A nanobody against tail tubular protein A, change by change

The starting design was a 123-residue nanobody set against tail tubular protein A, from a bacterial source. Every structure here was predicted, and every effect on binding was a computational judgment of the modelled interface, never a measurement.

Target sequence: MATKIDLVSAALVLIGDTPINSLIGNSRAQQVANALYDSIVKNELTKHRWGFARAKAQLALTTEVPVDQEWQSIYQLPADILFLIKLYPSVNYQIYGNKVYTNNTGPLYCDYIYDVPEANWPFYFSKMIEYALAKDFATSIRDSSASRVEMSAEYVNASRMARYTDSQQYPITPITSNPFVNVRY

Starting nanobody: QVQLVESGGGLVQAGGSLRLSCAASGFTSQRYRIGWYRQAPGKEREFVAAIALIGGITYYADSVKGRFTISRDNAKNTVYLQMNSLKPEDTAVYYCAVDLELGDLDEGDYDYWGQGTQVTVSS

Folding the sequences together gives this model.
């Protein structure tokens, strides 16, 4: 089970810096971590179709009435969505904010990537994130091109292994076999 | 008809700036990610930057991080690539692409591609 501080500290150690016990403060490491962590994590969660980050849900039909009369219905996307993979049934739609506008009036389901909390990350993903942080911290904290190059190489290896390991734990299942079950993988 | 139209390319001196635009039209799905790729003569096409519709998540290749900024104007359905501190190594044809399936960024396995716009950075 990983925490934000554990991941940041591991990344700092990888580039030869001191681990931290808090993100509250004004050190260079704290400022850089607070500025970069969320964007790096969200990027990595959406760079690949991670099986552990996929979910399926039935979208809630809202009581709102579309104002432009092009659409009949408004459905609510999950609050933690990062990427919409597909809707079921297949319909024409538009997304405004966190809502789906469509002419579908029955049940509507989605397949999506969500913002998985660090506590729920598999080990292979946590290790990859440590290197992803370390490669950016190498230049932002240490101003070291050499450390950046070294950490980037480690990141590439960790990312390849993470994608391989994830595909072994979450084999691709044809969507037509069971597309309407609410699941978290 | 799905169309991606790039603009803003040209000749610029090293250290200069350019802003590329990608106007997207004809899509019936709005779950996509729009990206920029580039290809120099004799080289493979490489990822540059991308932006997702949901959440506004941005992605950058290491070679351009800190120098390039991608942004999206949803009202105009247009994606911009602001390129600062340009280097001769940035010389390439820049392509806009749409990813409907959340493919791996490094693989360049995107559904729709524009025609490309030339960027030339002189010494």
């Amino acid at each position: 089970m990983a925490t934000k501080i554990d991941l940041v500290s591991a990344a700092l150690v990888l580039i030869g810096d001191t681990p931290i016990n808090s993100l509250i403060g004004n050190s260079r490491a704290q400022q850089v971590a607070n500025a970069l962590y969320d964007s790096i994590v969200k990027n990595e969660l959406t760079k690949h179709r991670w099986g552990f980050a996929r979910a399926k849900a039935q979208l809630a039909l809202t009581t709102e009435v579309p104002v432009d009369q092009e659409w009949q219905s408004i459905y609510q996307l999950p609050a933690d969505i990062l990427f919409l993979i597909k809707l079921y049934p297949s319909v024409n739609y538009q997304i405004y904010g966190n809502k789906v506008y469509t002419n579908n009036t029955g049940p509507l389901y989605c397949d999506y990537i969500y913002d998985v909390p660090e506590a729920n990350w598999p080990f292979y993903f946590s290790k990859m994130i440590e290197y992803a942080l370390a490669k950016d911290f190498a230049t932002s904290i240490r101003d070291s091109s050499a450390s950046r190059v070294e950490m980037s190489a480690e990141y590439v290896n960790a990312s390849r292994m993470a994608r391989y390991t994830d595909s072994q734990q979450y084999p691709i299942t044809p969507i037509t076999s069971n597309p309407f079950v609410n699941v978290r993988y | 008809q799905v169309q991606l139209v790039e603009s803003g390319g040209g000749l610029v001196q090293a250290g200069g700036s350019l802003r590329l635009s990608c106007a997207a039209s004809g899509f019936t799905s709005q779950r996509y990610r729009i990206g920029w790729y580039r290809q120099a003569p004799g080289k493979e096409r490489e990822f540059v930057a991308a932006i997702a519709l949901i959440g506004g998540i941005t992605y950058y290749a290491d070679s351009v991080k800190g120098r390039f900024t991608i942004s999206r104007d949803n009202a105009k359905n247009t994606v911009y690539l602001q390129m600062n501190s340009l280097k001769p190594e940035d010389t390439a044809v820049y392509y806009c692409a749409v990813d409907l399936e959340l493919g791996d960024l490094d693989e360049g396995d995107y559904d729709y591609w524009g025609q490309g716009t030339q960027v030339t950075v002189s010494s």

Residues are numbered sequentially along each chain, without an antibody numbering scheme. The nanobody's CDR1 lay against the target's strands and the loop bearing Tyr93. CDR2 reached from the target's Ile81 and Ile95 to a helix carrying Lys42, Asn43, Thr46 and Lys47, while CDR3 met His48, Arg49 and Phe83. The binder's framework added salt bridges from Asp62 to the target's Lys135 and Arg148. Each mutant was made from, and compared with, the best design so far, called the working design.

The predicted consequence of I57T, in CDR2, was much weaker binding. The binder's Ile57 had packed against the target's Lys42, Asn43 and Leu82, and the mutant could not be placed with confidence. Threonine is also branched, but smaller and more polar, so it probably offered too little nonpolar surface where helix met strand.

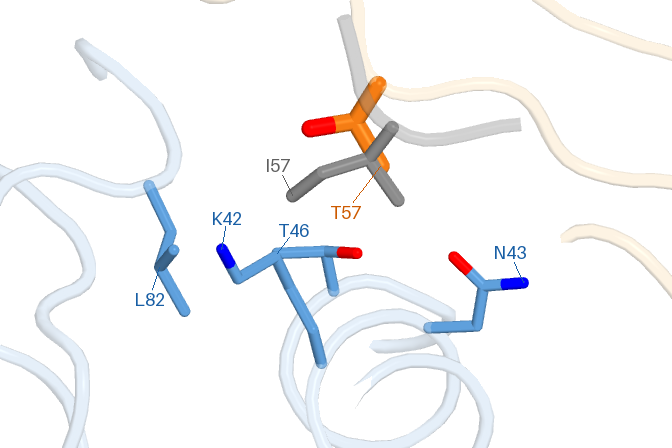
The I57T change beside the target's Lys42, Asn43, Thr46 and Leu82, with the old side chain gray, the new one orange and target residues blue. Only one of the repeated predictions is pictured each time, with dashes for its possible hydrogen bonds; some don't hold up in repeat predictions, and the text doesn't count them.

Once L100M and D104W were introduced together in CDR3, the nanobody became a far weaker binder in the prediction. Leu100 had only grazed the target's Phe83 and Ile85, whereas Asp104 had hydrogen-bonded to its His48. No reliable pose emerged. Trading a small polar partner for a bulky ring was a plausible cause, but the two changes were not separated.

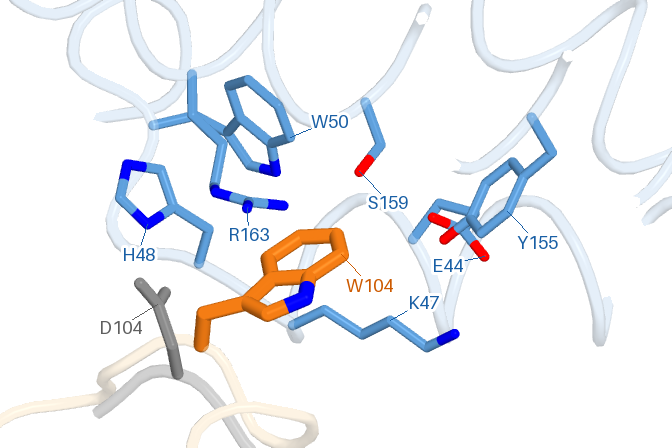
The D104W change near the target's Lys47, His48, Trp50 and Arg163.

When L53E was evaluated, the mutant was predicted to bind about as strongly as the working design. This CDR2 position brushed the target's Ile95 both before and after, so it was probably exposed enough to tolerate a charge. Elsewhere, the binder's Ile57 lost touch with Asn43, while its Lys65 moved clear of the like-charged Lys135 and Arg148. The change was not kept.

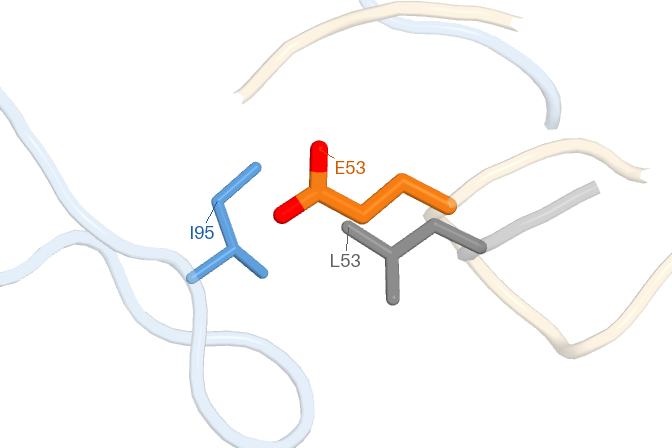
The L53E change beside the target's Ile95.

The model said that Y59Q, in CDR2, greatly weakened the interface. Tyr59 had lain along the target's helix against Asn43, Thr46 and Lys47, with a hydrogen bond to Thr46. The mutant's placement was uncertain. Glutamine can form hydrogen bonds too, which suggested that the broad, rigid ring supplied something a flexible amide could not.

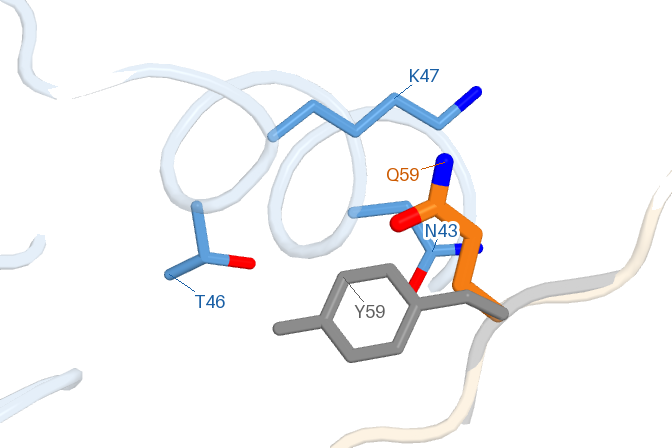
The Y59Q mutant laid onto the earlier pose, with the target's Asn43, Thr46 and Lys47.

For L102F against the working design, the predicted advantage went to the working design. Leu102, in CDR3, had nestled against the target's Arg49 and Phe83. An aromatic ring might in principle stack on either, yet the mutant found no convincing pose. The larger side chain may have lacked room there.

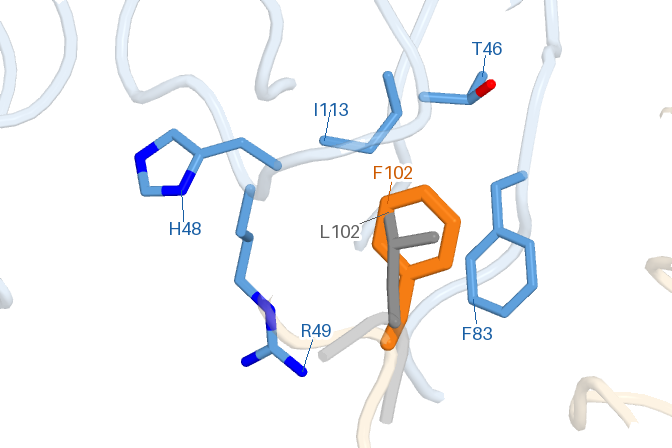
The L102F change among the target's Thr46, His48, Arg49, Phe83 and Ile113.

As modelled, Y32Q was a large gain for binding. Tyr32, in CDR1, had made no lasting contact with the target, but Gln32 packed against the target's Phe83 and hydrogen-bonded to its Tyr93. The slimmer side chain apparently fitted where the ring had not, presenting its methylenes to a nonpolar surface and its amide to a polar partner. In CDR3, Leu105 also gained a main-chain hydrogen bond with the target's Lys47. This mutant became the working design.

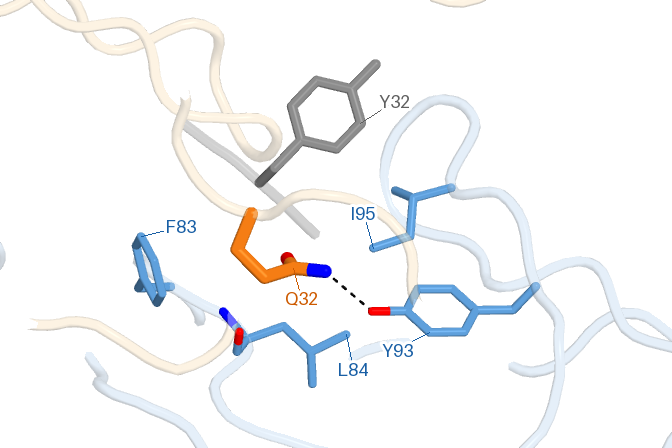
The Y32Q change with the target's Phe83, Leu84, Tyr93 and Ile95.

The expected consequence of Y59F was weaker binding. The binder's Phe59 still rested on the target's Asn43 and Lys47, but without the hydroxyl it lost the hydrogen bond to Thr46, along with the packing there. The new main-chain bond from the binder's Leu105 also disappeared. Taken with Y59Q, this suggested that the helix favored both parts of tyrosine, the ring and the hydroxyl.

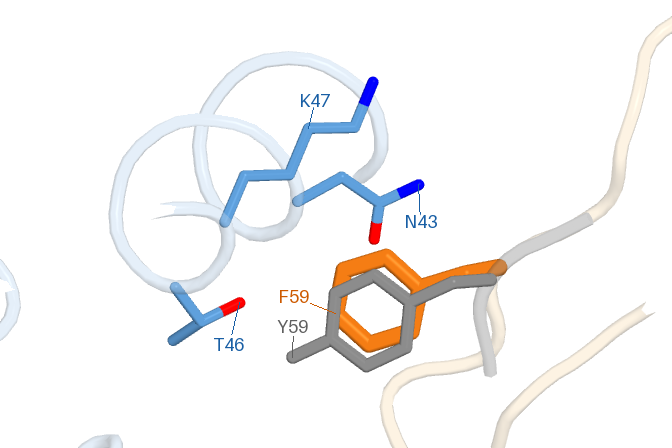
The Y59F change against the target's Asn43, Thr46 and Lys47.

With I54A introduced in CDR2, the nanobody became a much weaker predicted binder. Ile54 had sat in a hydrophobic patch formed by the target's Ile81, Phe83, Leu84 and Ile95, which alanine could only skim. The binder's Ala52 and Ile57 picked up packing nearby, while its Gln30, Glu101 and Leu105 lost contacts. A lone methyl group probably left the patch underfilled and let the binder shift.

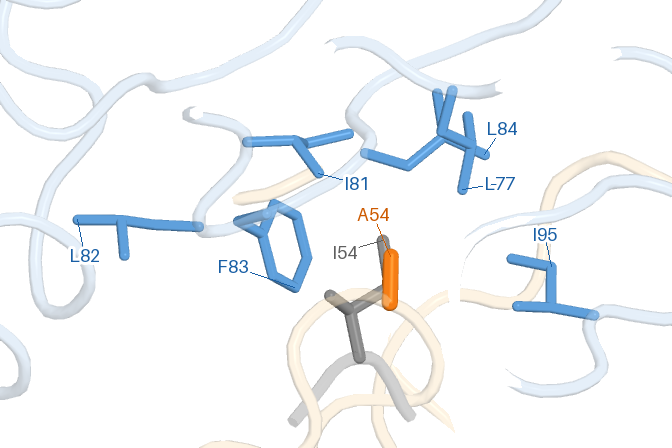
The I54A change among the target's Ile81, Leu82, Phe83, Leu84 and Ile95.

On evaluation, Q32F was predicted to bind far more weakly than the working design. It removed the CDR1 glutamine that touched the target's Phe83 and bonded to Tyr93, and no dependable pose remained. Both tyrosine and phenylalanine had now fared much worse than glutamine here, suggesting that the site suited a narrow polar side chain better than a ring.

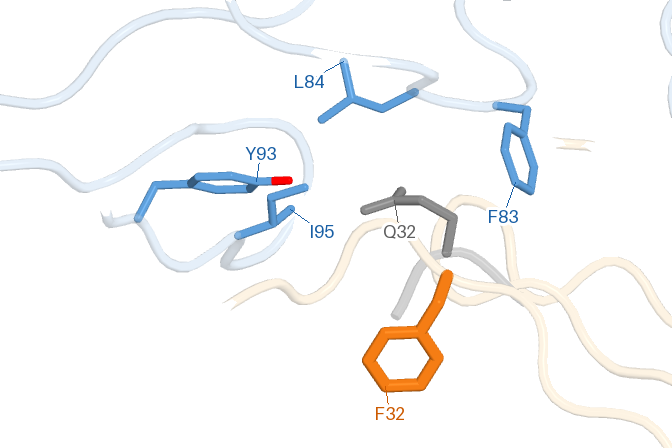
The Q32F change with the target's Phe83, Leu84, Tyr93 and Ile95.

According to the model, R31P in CDR1 and L102G in CDR3 together greatly strengthened the interface. Arg31 had touched the target's Leu84, Ile85 and Tyr93 in the starting design, but had no stable contact in the working design, and neither did Pro31. At position 102, glycine gave up leucine's packing on the target's Arg49, Phe83 and Ile113 and its backbone bond to Arg49, and instead formed a main-chain hydrogen bond with Ile85.

Around these changes, the binder's Ser29 and Asp104 gained hydrogen bonds to the backbones of Val91 and Arg49, respectively, and Ala52 settled on Phe83, although Glu101 lost its backbone bond to Arg49. Glycine may have let CDR3 approach the strand, and proline may have stiffened CDR1, but neither was tested alone. Both were carried into the new working design.

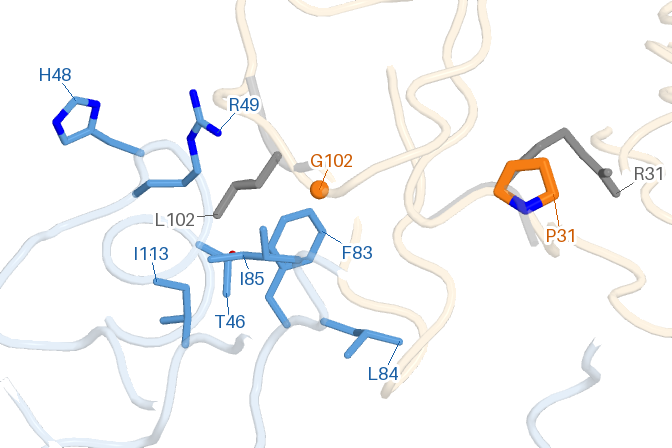
The L102G and R31P changes, with the target's Arg49, Phe83, Leu84, Ile85 and Ile113.

Between D109W and the working design, the computed advantage lay with the working design. Aspartate and tryptophan at this CDR3 position both made only glancing contact with the target's Arg49. However, the binder's Gly102 lost its bond to Ile85, Asp104 lost its salt bridge with Arg49, and the backbones of Glu101 and Gly102 bonded to Arg49 instead. The bulky ring seemed to act indirectly, by rearranging the loop.

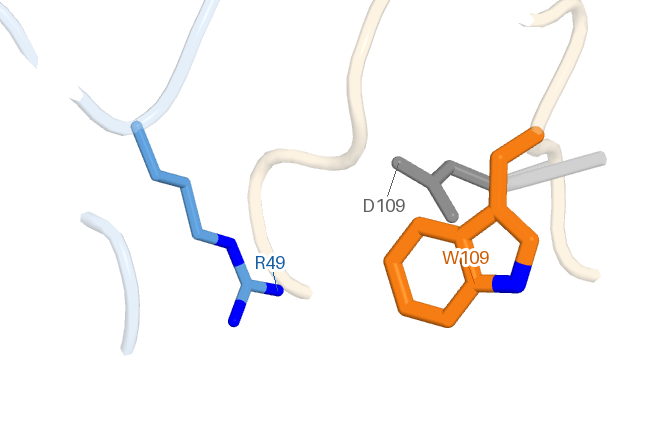
The D109W change near the target's Arg49.

Read from the prediction, Q32F with L105F was a large loss for binding. Gln32 had been touching the target's Phe83 and Leu84 and bonding to Tyr93, while Leu105, in CDR3, had held Lys47 through both packing and a main-chain bond. The mutant had no trustworthy pose. Since Q32F alone had already been very damaging in the previous working design, little could be inferred about L105F.

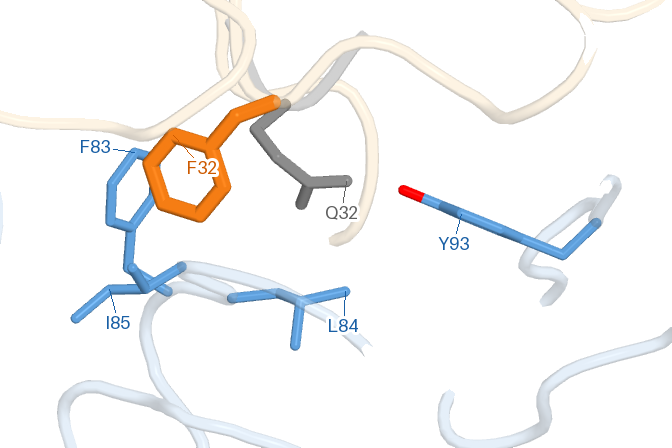
The Q32F change, in the mutant laid onto the earlier pose, with the target's Phe83, Leu84, Ile85 and Tyr93.

The computed consequence of R33G with I54L was greatly weakened binding. Arg33, in CDR1, had hydrogen-bonded to the backbone of the target's Thr46 and packed on Phe83, and glycine did neither. Leu54 kept Ile81 and reached Phe83 but let go of Leu84 and Ile95. CDR3 shifted too, losing its bond to Ile85 and its Arg49 salt bridge, while its Asp104 paired with the target's Arg163. Either the missing arginine or leucine's different branching could have been responsible.

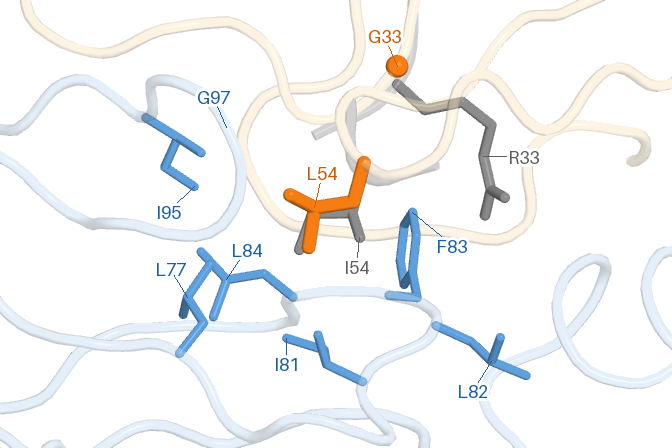
The I54L and R33G changes, with the target's Ile81, Phe83, Leu84 and Ile95.

Once D99Y was introduced in CDR3, the nanobody was expected to be a far weaker binder. Asp99 had hardly reached the target's Phe83, whereas Tyr99 packed against it, but the binder's Asp104 lost its salt bridge with Arg49. These contacts did not fully explain so large a drop. The aspartate may have helped shape the loop, or supplied useful negative charge near Arg49.

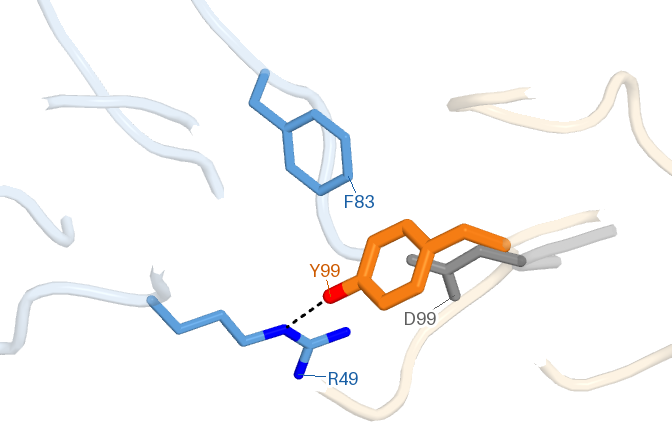
The D99Y change near the target's Arg49 and Phe83.

When T28E was evaluated, the mutant was computed to bind about as well as the working design. Thr28, in CDR1, had skirted the target's Asn92 and Tyr93. The longer glutamate leaned on Asn92 but formed no salt bridge or hydrogen bond, and extra contact at this edge apparently mattered little. The change was not kept.

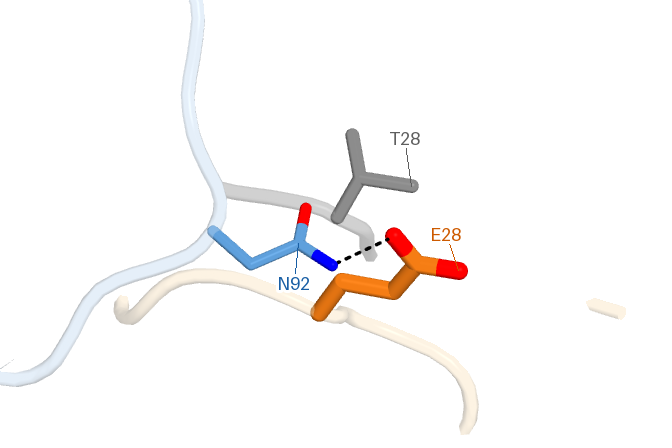
The T28E change beside the target's Asn92.

The model said that R33D with D104E severely weakened the interface, and it could not place the mutant confidently. R33D shortened the side chain that had reached the target's Thr46 and Phe83, and reversed its charge. D104E kept the charge but lengthened a side chain that had bonded to His48 and the backbone of Arg49 and formed a salt bridge with Arg49. Either change could have spoiled a close fit.

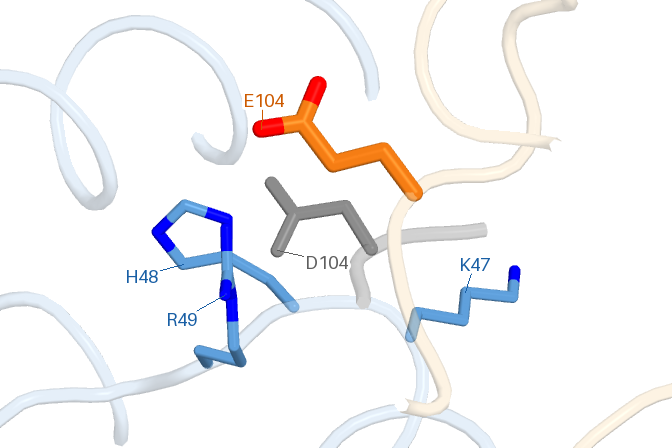
The D104E change, in the mutant laid onto the earlier pose, with the target's Lys47, His48 and Arg49.

The best design overall carried R31P, Y32Q and L102G. Its interface was modelled with confidence, and it was predicted to bind far better than the starting design.

Final nanobody: QVQLVESGGGLVQAGGSLRLSCAASGFTSQPQRIGWYRQAPGKEREFVAAIALIGGITYYADSVKGRFTISRDNAKNTVYLQMNSLKPEDTAVYYCAVDLEGGDLDEGDYDYWGQGTQVTVSS

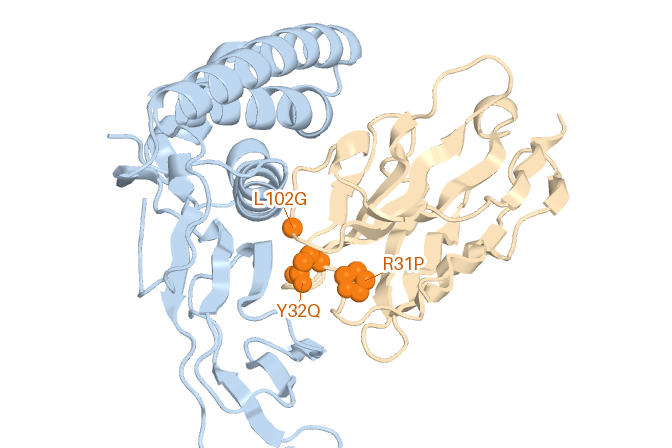
The whole final complex, with the target pale blue, the binder pale orange and side chains that differ from the start as orange spheres.

The predictions favored a binder that covered the target's hydrophobic patch around Ile81, Phe83, Leu84 and Ile95 while making polar contacts along its edges. On the binder, that meant a substantial nonpolar side chain such as isoleucine at 54, glutamine at 32 to reach Phe83 and Tyr93, and tyrosine at 59 for the helix around Thr46. Isoleucine was preferred to threonine at 57, though that was tested only in the starting design. Arg33 and Asp104 looked worth keeping, for the target's Thr46 and its His48 and Arg49 loop respectively, but were only ever changed in pairs. Glycine at 102, alongside Pro31, was favored and bonded to the Ile85 backbone.

The binder's positions 28 and 53 tolerated glutamate without benefit. The predictions argued against trimming positions 54, 57 or 59, against aromatic rings at 32, 99, 102 or 109, and against changes that pulled CDR3 away from its bond to the target's Ile85 or its salt bridge with Arg49.